# Side-chain replacements in a minibinder against YmjA

The target was YmjA, an uncharacterized protein from Escherichia coli. The site was a mostly helical surface with adjoining loops, and the binder was a minibinder of 84 residues. Every structure and every effect on binding described here was predicted by computation, not measured.

Target sequence: MNHDIPLKYFDIADEYATECAEPVAEAERTPLAHYFQLLLTRLMNNEEISEEAQHEMAAEAGINPVRIDEIAEFLNQWGNE

Starting binder sequence: SPELEFLRSLMKGMSLKKLRELADLLVTTAKELGLEKEGRRFQRRFQAKYGGVKEENAKGNPRQDIVDFVELVIKENAKLRAAQ

A model of the two together, with the target as the first chain:
Amino acid sequence: MNHDIPLKYFDIADEYATECAEPVAEAERTPLAHYFQLLLTRLMNNEEISEEAQHEMAAEAGINPVRIDEIAEFLNQWGNE
Amino acid sequence: SPELEFLRSLMKGMSLKKLRELADLLVTTAKELGLEKEGRRFQRRFQAKYGGVKEENAKGNPRQDIVDFVELVIKENAKLRAAQ
């Protein structure tokens, strides 16, 4: 039972997958898209994006929390090209 | 606010092309929060100002326009929550 995750979140998750050190398995793709959805939703709700919030989002989305720091690094440089 | 500071940090160094991609992502999120009208209006205005325009020829401040949109969404979403 997948909730409908808009394609835009898959787009950014796929960009992350091209840059990450540990390859993204196919099963991780939807959890990663869900994590980006949760992150942007918190931003638009004026909710805190603390380290604790990132772990909460990782748990909810079902991504391995070791990816949190790499995702943050990716976002910090996402537009640099 | 810390969340807007995060947004400004995220946009640091972004090209206009990437800012357009970010704007589309934020419009998608606004629509999910029930603010589809606001999202479509912002998307049309952002495209009119910055679509197909080289960065040196852009009229306006796309980063500030994105911040303004996020502030609008935060305000409108707070109203929706208060109305429940």

In the starting model, binder helix 2 ran past target Tyr9, Leu40, Met44 and Trp78. Helix 4 met target Met44, Asn45 and Asn46, and helix 1 reached the target loop at Asn46 and Glu47. Each step made one or more replacements in the parent sequence, meaning the best design up to that point.

1. L22W+L26W+T29I+N77H changed four binder residues at once. Leu22 had rested on target Trp78 and Leu26 on target Met44. Thr29 had hydrogen-bonded to target Tyr9 while touching Leu40, Thr41 and Met44, and binder Asn77 had bonded to target Asn45. Predicted binding was greatly reduced, and the parent sequence was kept. The variant could not be placed reliably on the target, so its contacts were unknown. Crowding by the larger side chains was a plausible cause.

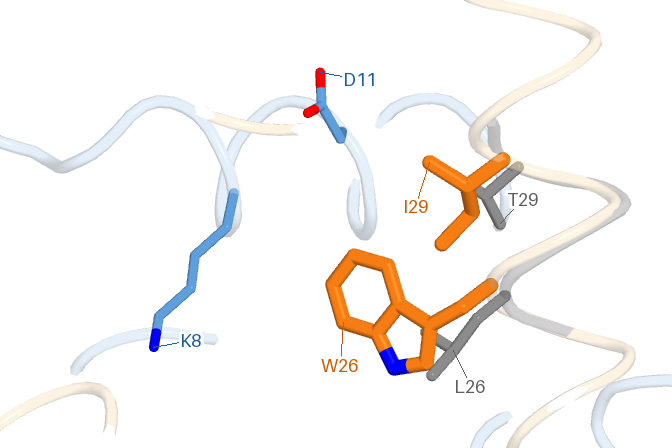
T29I and L26W near target Lys8 and Asp11, with the old binder laid onto the new pose, old side chains in gray, new ones in orange and target residues in blue. In every panel, a dashed line is a polar contact in that particular model; the text goes by what most predictions agree on, which may be fewer bonds.

2. E21M removed a binder glutamate that sat near the like charge of target Glu15. Predicted binding was essentially unchanged, and the replacement was not adopted. Met21 only grazed that glutamate, and binder Lys18 lost its salt bridge to it. Any relief from repulsion may have been offset by the lost attraction.

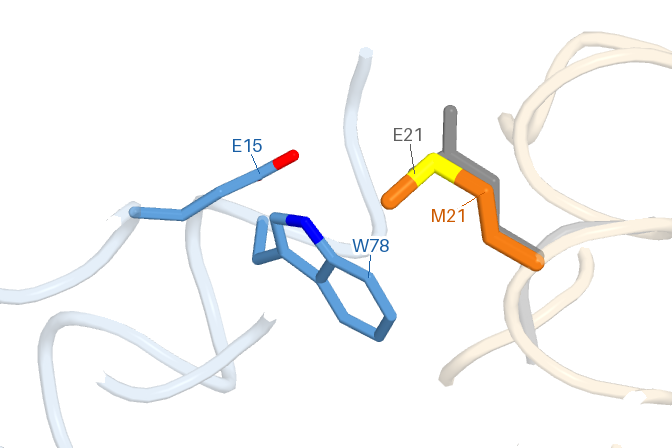
E21M with target Glu15 and Trp78.

3. M14D+T29L replaced binder Met14, a loop residue lying against target Trp78 and Gly79, and binder Thr29, a hydrogen-bond partner of target Tyr9. The pair underperformed badly in silico and was dropped. No dependable model of the complex emerged. A charge beside the tryptophan ring could have been costly, as could a larger side chain at position 29, but the effects could not be separated.

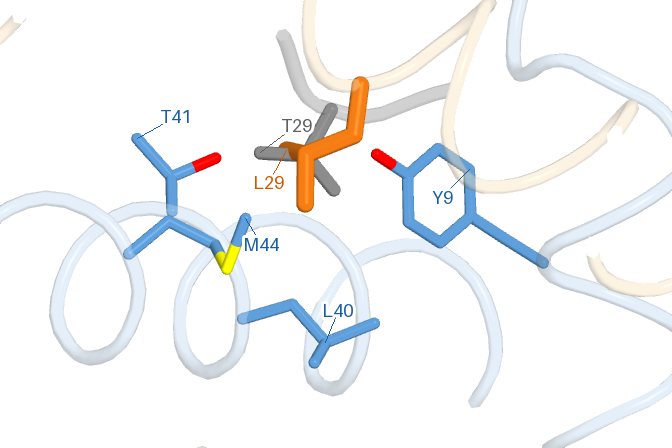
T29L with target Tyr9, Leu40, Thr41 and Met44.

4. E32D shortened a helix 2 side chain that had touched target Pro6 and Tyr9 and hydrogen-bonded to Tyr9 and Gln37. The change was predicted to be harmless but no help, so the parent sequence stayed. Binder Asp32 kept the hydrogen bonds and gave up the packing, which suggested that the full length of glutamate was unnecessary.

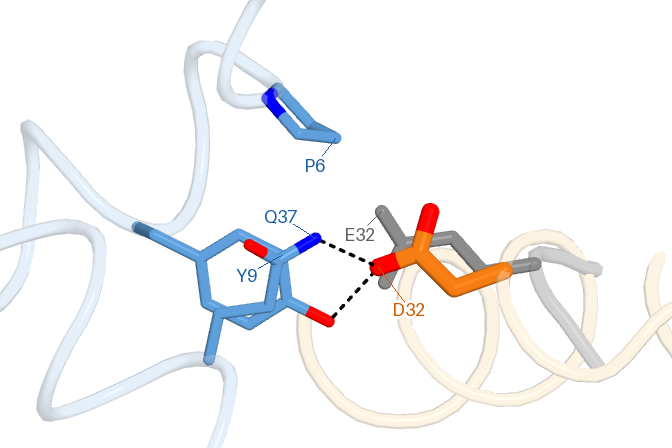
E32D with target Pro6, Tyr9 and Gln37.

5. L26W, this time alone, enlarged the helix 2 leucine that leaned on target Met44. Predicted affinity decreased sharply, and leucine was retained. Binder Trp26 reached target Leu40, Leu43 and Met44, but binder Lys18 lost contact with target Trp78, binder Thr29 left target Leu40, and binder Glu32 lost its bond to target Tyr9. The bulky ring probably disturbed the seating of the whole helix, despite touching more of the target. It might also have accounted for much of the loss in step 1.

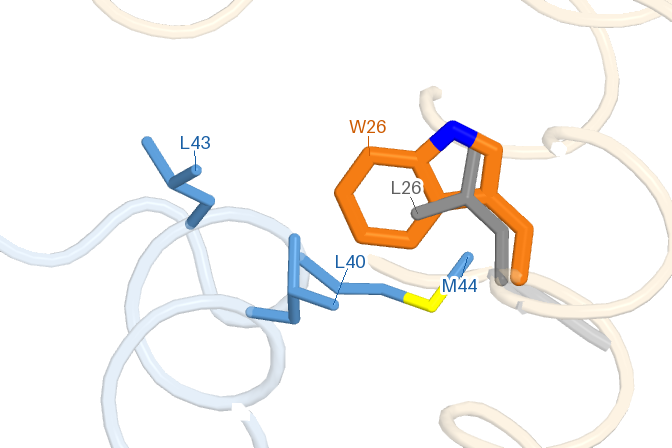
L26W with target Leu40, Leu43 and Met44.

6. L10I+M14T+K18V+E32I spanned helices 1 and 2. Binder Leu10 had scarcely reached target Leu75, while binder Met14 and Lys18 had flanked target Trp78, the lysine also pairing with target Glu15. Binder Glu32 had bonded to target Tyr9 and Gln37. The variant performed about as well as the parent sequence in silico and was set aside. Ile10 and Val18 now lay against target Trp78, Thr14 against target Gly79, and Ile32 against target Pro6, Tyr9 and Gln37. Nonpolar packing, with a new backbone bond from binder Ser15 to target Gly79, may have made up for the lost polar contacts.

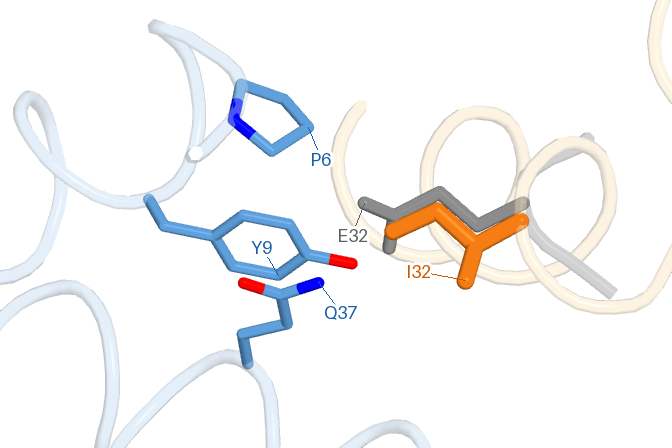
E32I with target Pro6, Tyr9 and Gln37.

7. L10W+V70I enlarged binder Leu10, at the fringe of target Leu75, and binder Val70, which met target Met44 from helix 4. Predicted affinity hardly moved, and neither replacement was kept. Trp10 settled against target Leu75 and Trp78 and hydrogen-bonded to the Leu75 backbone, while Ile70 stayed on target Met44. Losses elsewhere, including the bond from binder Arg81 to target Asn45, possibly cancelled these gains.

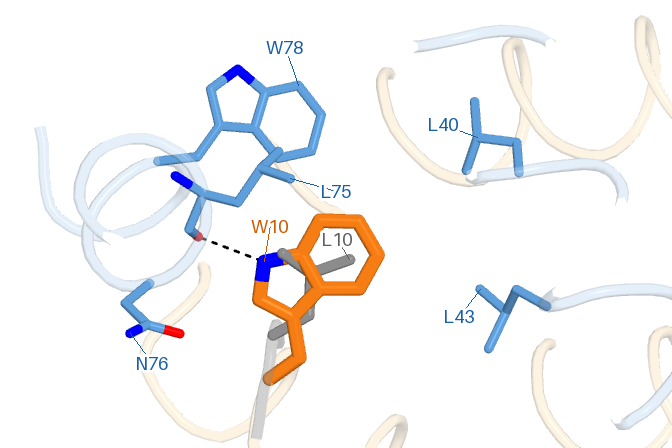
L10W with target Leu40, Leu43, Leu75, Asn76 and Trp78.

8. D24W+L25I+I74W+N77Y altered helices 2 and 4. Asp24 had touched target Lys8, and Leu25 had touched target Lys8, Tyr9 and Leu40. Ile74 had lain against target Met44 and Asn46, and Asn77 had bonded to target Asn45. The set was predicted to be harmful and was discarded. Trp24 made little contact, Ile25 shifted toward target Ile12 and Trp78, and Tyr77 touched target Asn45 without the hydrogen bond. Trp74 gained a bond to the backbone of target Leu43. A looser hold around target Tyr9 and Leu40 may have outweighed that gain, though no single replacement could be blamed.

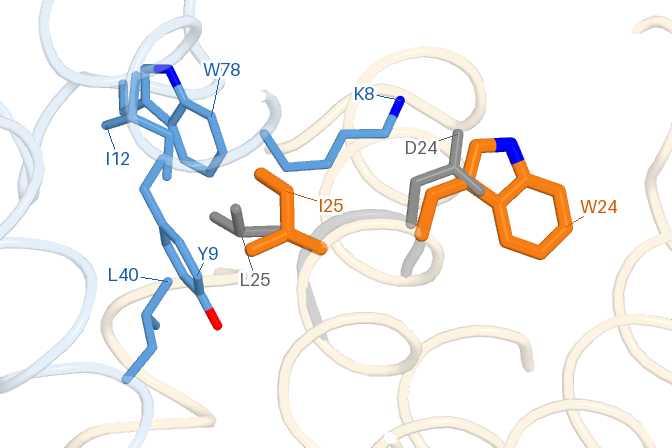
L25I and D24W with target Lys8, Tyr9, Ile12, Leu40 and Trp78.

9. I74Q put an amide in place of the helix 4 isoleucine beside target Met44 and Asn46. Predicted binding was slightly improved, and the variant became the parent sequence. Binder Gln74 preserved those contacts and hydrogen-bonded to the backbone of target Leu43, while binder Phe69 came against target Met44. Glutamine probably suited this spot because its stem can pack while its tip satisfies a backbone polar group near the end of a target helix.

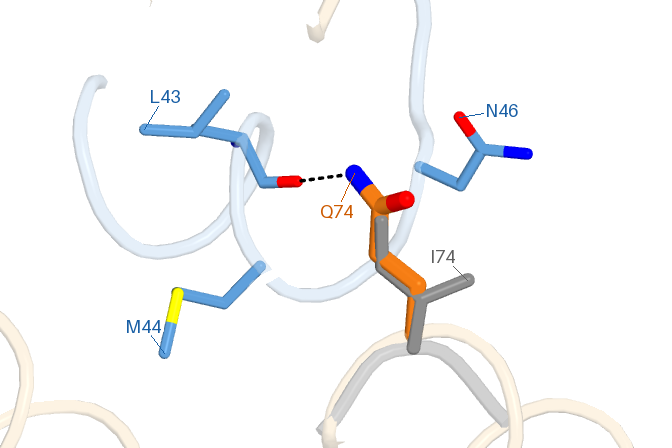
I74Q with target Leu43, Met44 and Asn46.

10. E3H+L10V+L22W+T28I was applied to the new parent sequence. There, Glu3 touched target Asn46 and Glu47, Leu10 target Leu75, Leu22 target Trp78, and Thr28 target Pro6 and Tyr9. Predicted affinity decreased, so the set was rejected. His3 spread over target Leu43, Asn46, Glu47 and Ile49 and bonded to the Glu47 backbone. Trp22 added target Leu40 and Ile28 added target Lys8, but Val10 nearly lost contact, and binder Asp24 lost a salt bridge to target Lys8. Those losses, or excess bulk at position 22, might have been responsible.

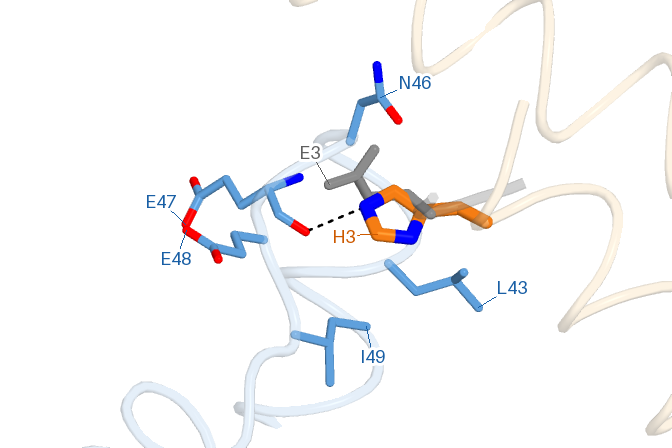
E3H with target Leu43, Asn46, Glu47, Glu48 and Ile49.

11. E3A+L33Q replaced binder Glu3, beside target Asn46 and Glu47, and binder Leu33, which by then touched target Met44 and Asn45. The pair outperformed the parent sequence in silico and was carried forward. Ala3 still met target Asn46, whereas Gln33 made only glancing contacts. Binder Ser1 now hydrogen-bonded to target Asn46, and binder Pro2 rested on target Glu48. Removing a negative charge may have let helix 1 settle against this acidic loop, although neither replacement was tested alone.

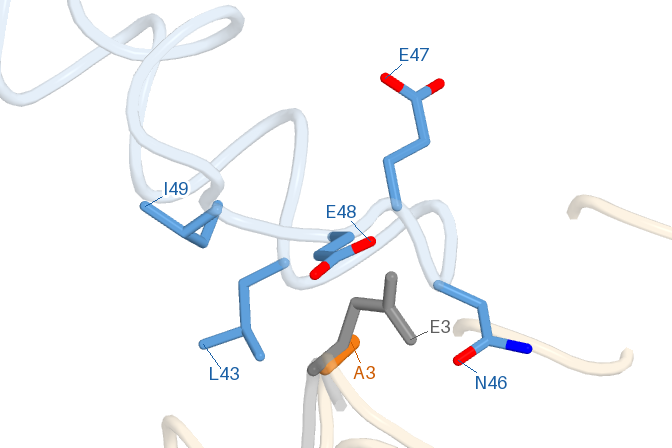
E3A with target Leu43, Asn46, Glu47, Glu48 and Ile49.

12. K17R+T28Q+L72A+N77L included two binder residues with no lasting target contact, Lys17 and Leu72. Thr28 had touched target Pro6, Lys8 and Tyr9, and Asn77 had touched target Asn45 and bonded to the Met44 backbone. Predicted affinity increased, and all four replacements entered the parent sequence. Arg17 formed a salt bridge with target Glu81, Gln28 kept the threonine's partners, Leu77 lay against target Met44, and Ala72 stayed clear. Binder Gln33 also gained a bond to target Asn45. The new charge pair and the nonpolar cover for the methionine were plausible contributors, but the credit belonged to the group.

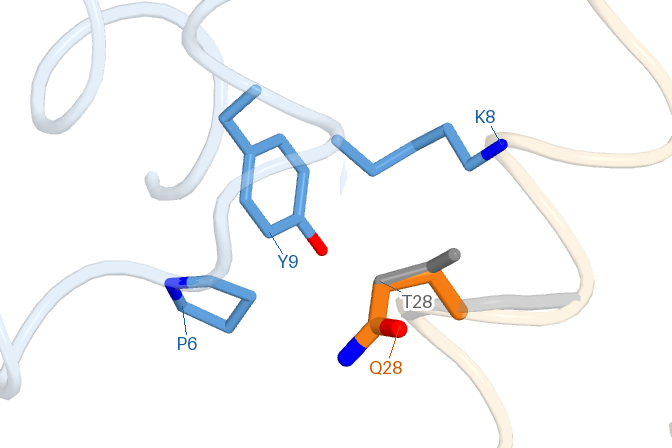
T28Q with target Pro6, Lys8 and Tyr9.

13. K18R+L22F+L25I+Q64E mainly concerned helix 2. Lys18 had paired with target Glu15 and, like binder Leu22, touched target Trp78. Leu25 had met target Lys8, Tyr9 and Leu40, and Gln64 had no regular partner. Predicted binding was about the same, leaving the parent sequence in place. Arg18 bridged target Glu15 and Glu81, Phe22 stayed on target Trp78, Ile25 traded target Leu40 for Ile12, and Glu64 remained out of contact. The added salt bridge may have been balanced by binder positions 10 and 18 losing their hold on target Trp78.

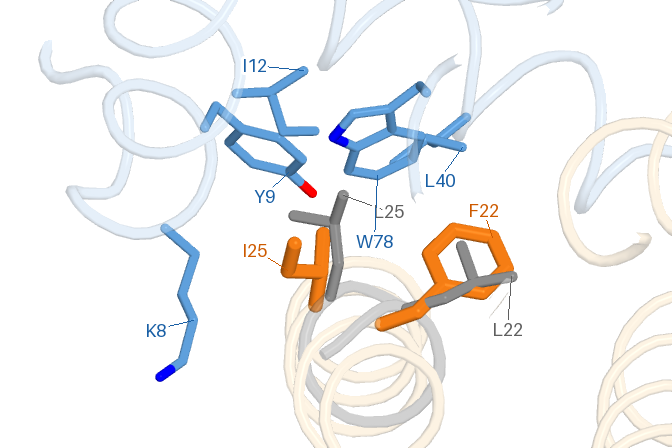
L25I and L22F with target Lys8, Tyr9, Ile12, Leu40 and Trp78.

14. T29V+Q33L+V53E+L77A replaced binder Thr29 and Gln33, hydrogen-bonded to target Tyr9 and Asn45 respectively. Val53 had sat in a binder loop without steady contact, and Leu77 had covered target Met44. The combination was predicted to be neutral and was not taken up. Val29 fitted against target Tyr9, Leu40, Thr41 and Met44, while Leu33 and Ala77 only brushed the target and Glu53 found no partner. Valine is close to threonine in shape, so size may have mattered more than the hydroxyl at position 29.

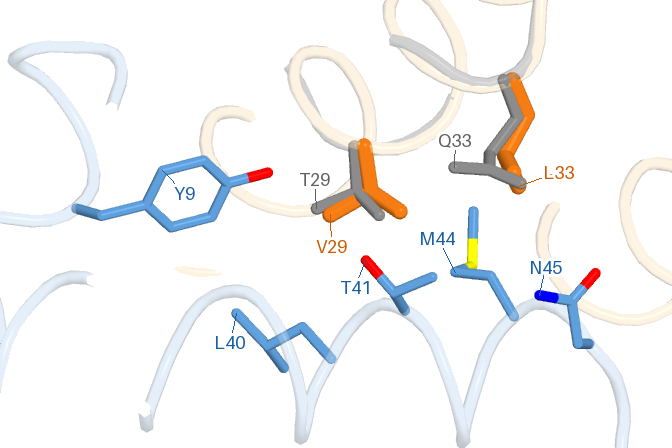
T29V and Q33L with target Tyr9, Leu40, Thr41, Met44 and Asn45.

The best design came from step 12 and carried E3A+K17R+T28Q+L33Q+L72A+I74Q+N77L. It far outperformed the starting binder in silico.

Final binder sequence: SPALEFLRSLMKGMSLRKLRELADLLVQTAKEQGLEKEGRRFQRRFQAKYGGVKEENAKGNPRQDIVDFVEAVQKELAKLRAAQ

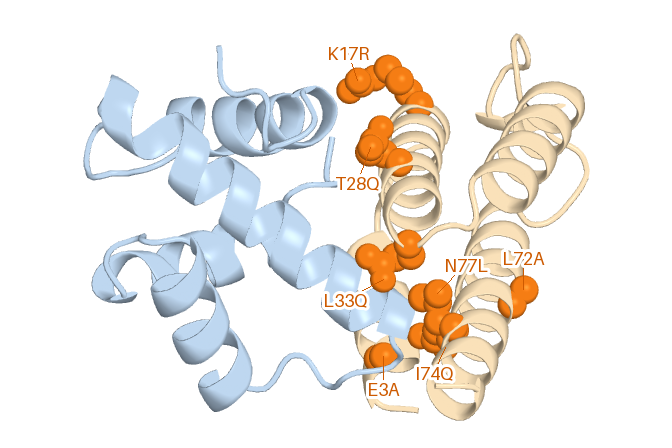
The final complex, with the target in pale blue, the binder in pale orange and the side chains that differ from the start as orange spheres.

The predictions favored a closely fitted nonpolar core. Binder Leu26, Val70, Val73 and Leu77 surrounded target Met44, binder Leu25 and Thr29 covered target Tyr9 and Leu40, and binder Leu10, Met14 and Leu22 met target Trp78. Position 26 did far better with leucine than tryptophan, and position 29 appeared to suit a small branched residue, threonine or valine.

Around that core, the favored designs had glutamine at binder position 74 to reach the target Leu43 backbone, the only gain traced to a single replacement, and a slight one. Within groups of replacements, they also acquired a small uncharged residue at position 3 beside the acidic target loop, arginine at 17 opposite target Glu81, and glutamine at 33 near target Asn45. Binder positions 18, 21 and 32 tolerated change without predicted benefit.

The clearest thing to avoid was tryptophan at position 26. Tryptophan at 22, aspartate at 14, leucine or isoleucine at 29, and large aromatic residues at 24, 74 and 77 were also suspect, though they appeared only in combinations. A side chain that touched more of the target did not reliably improve predicted binding, particularly when other binder residues lost contacts in exchange.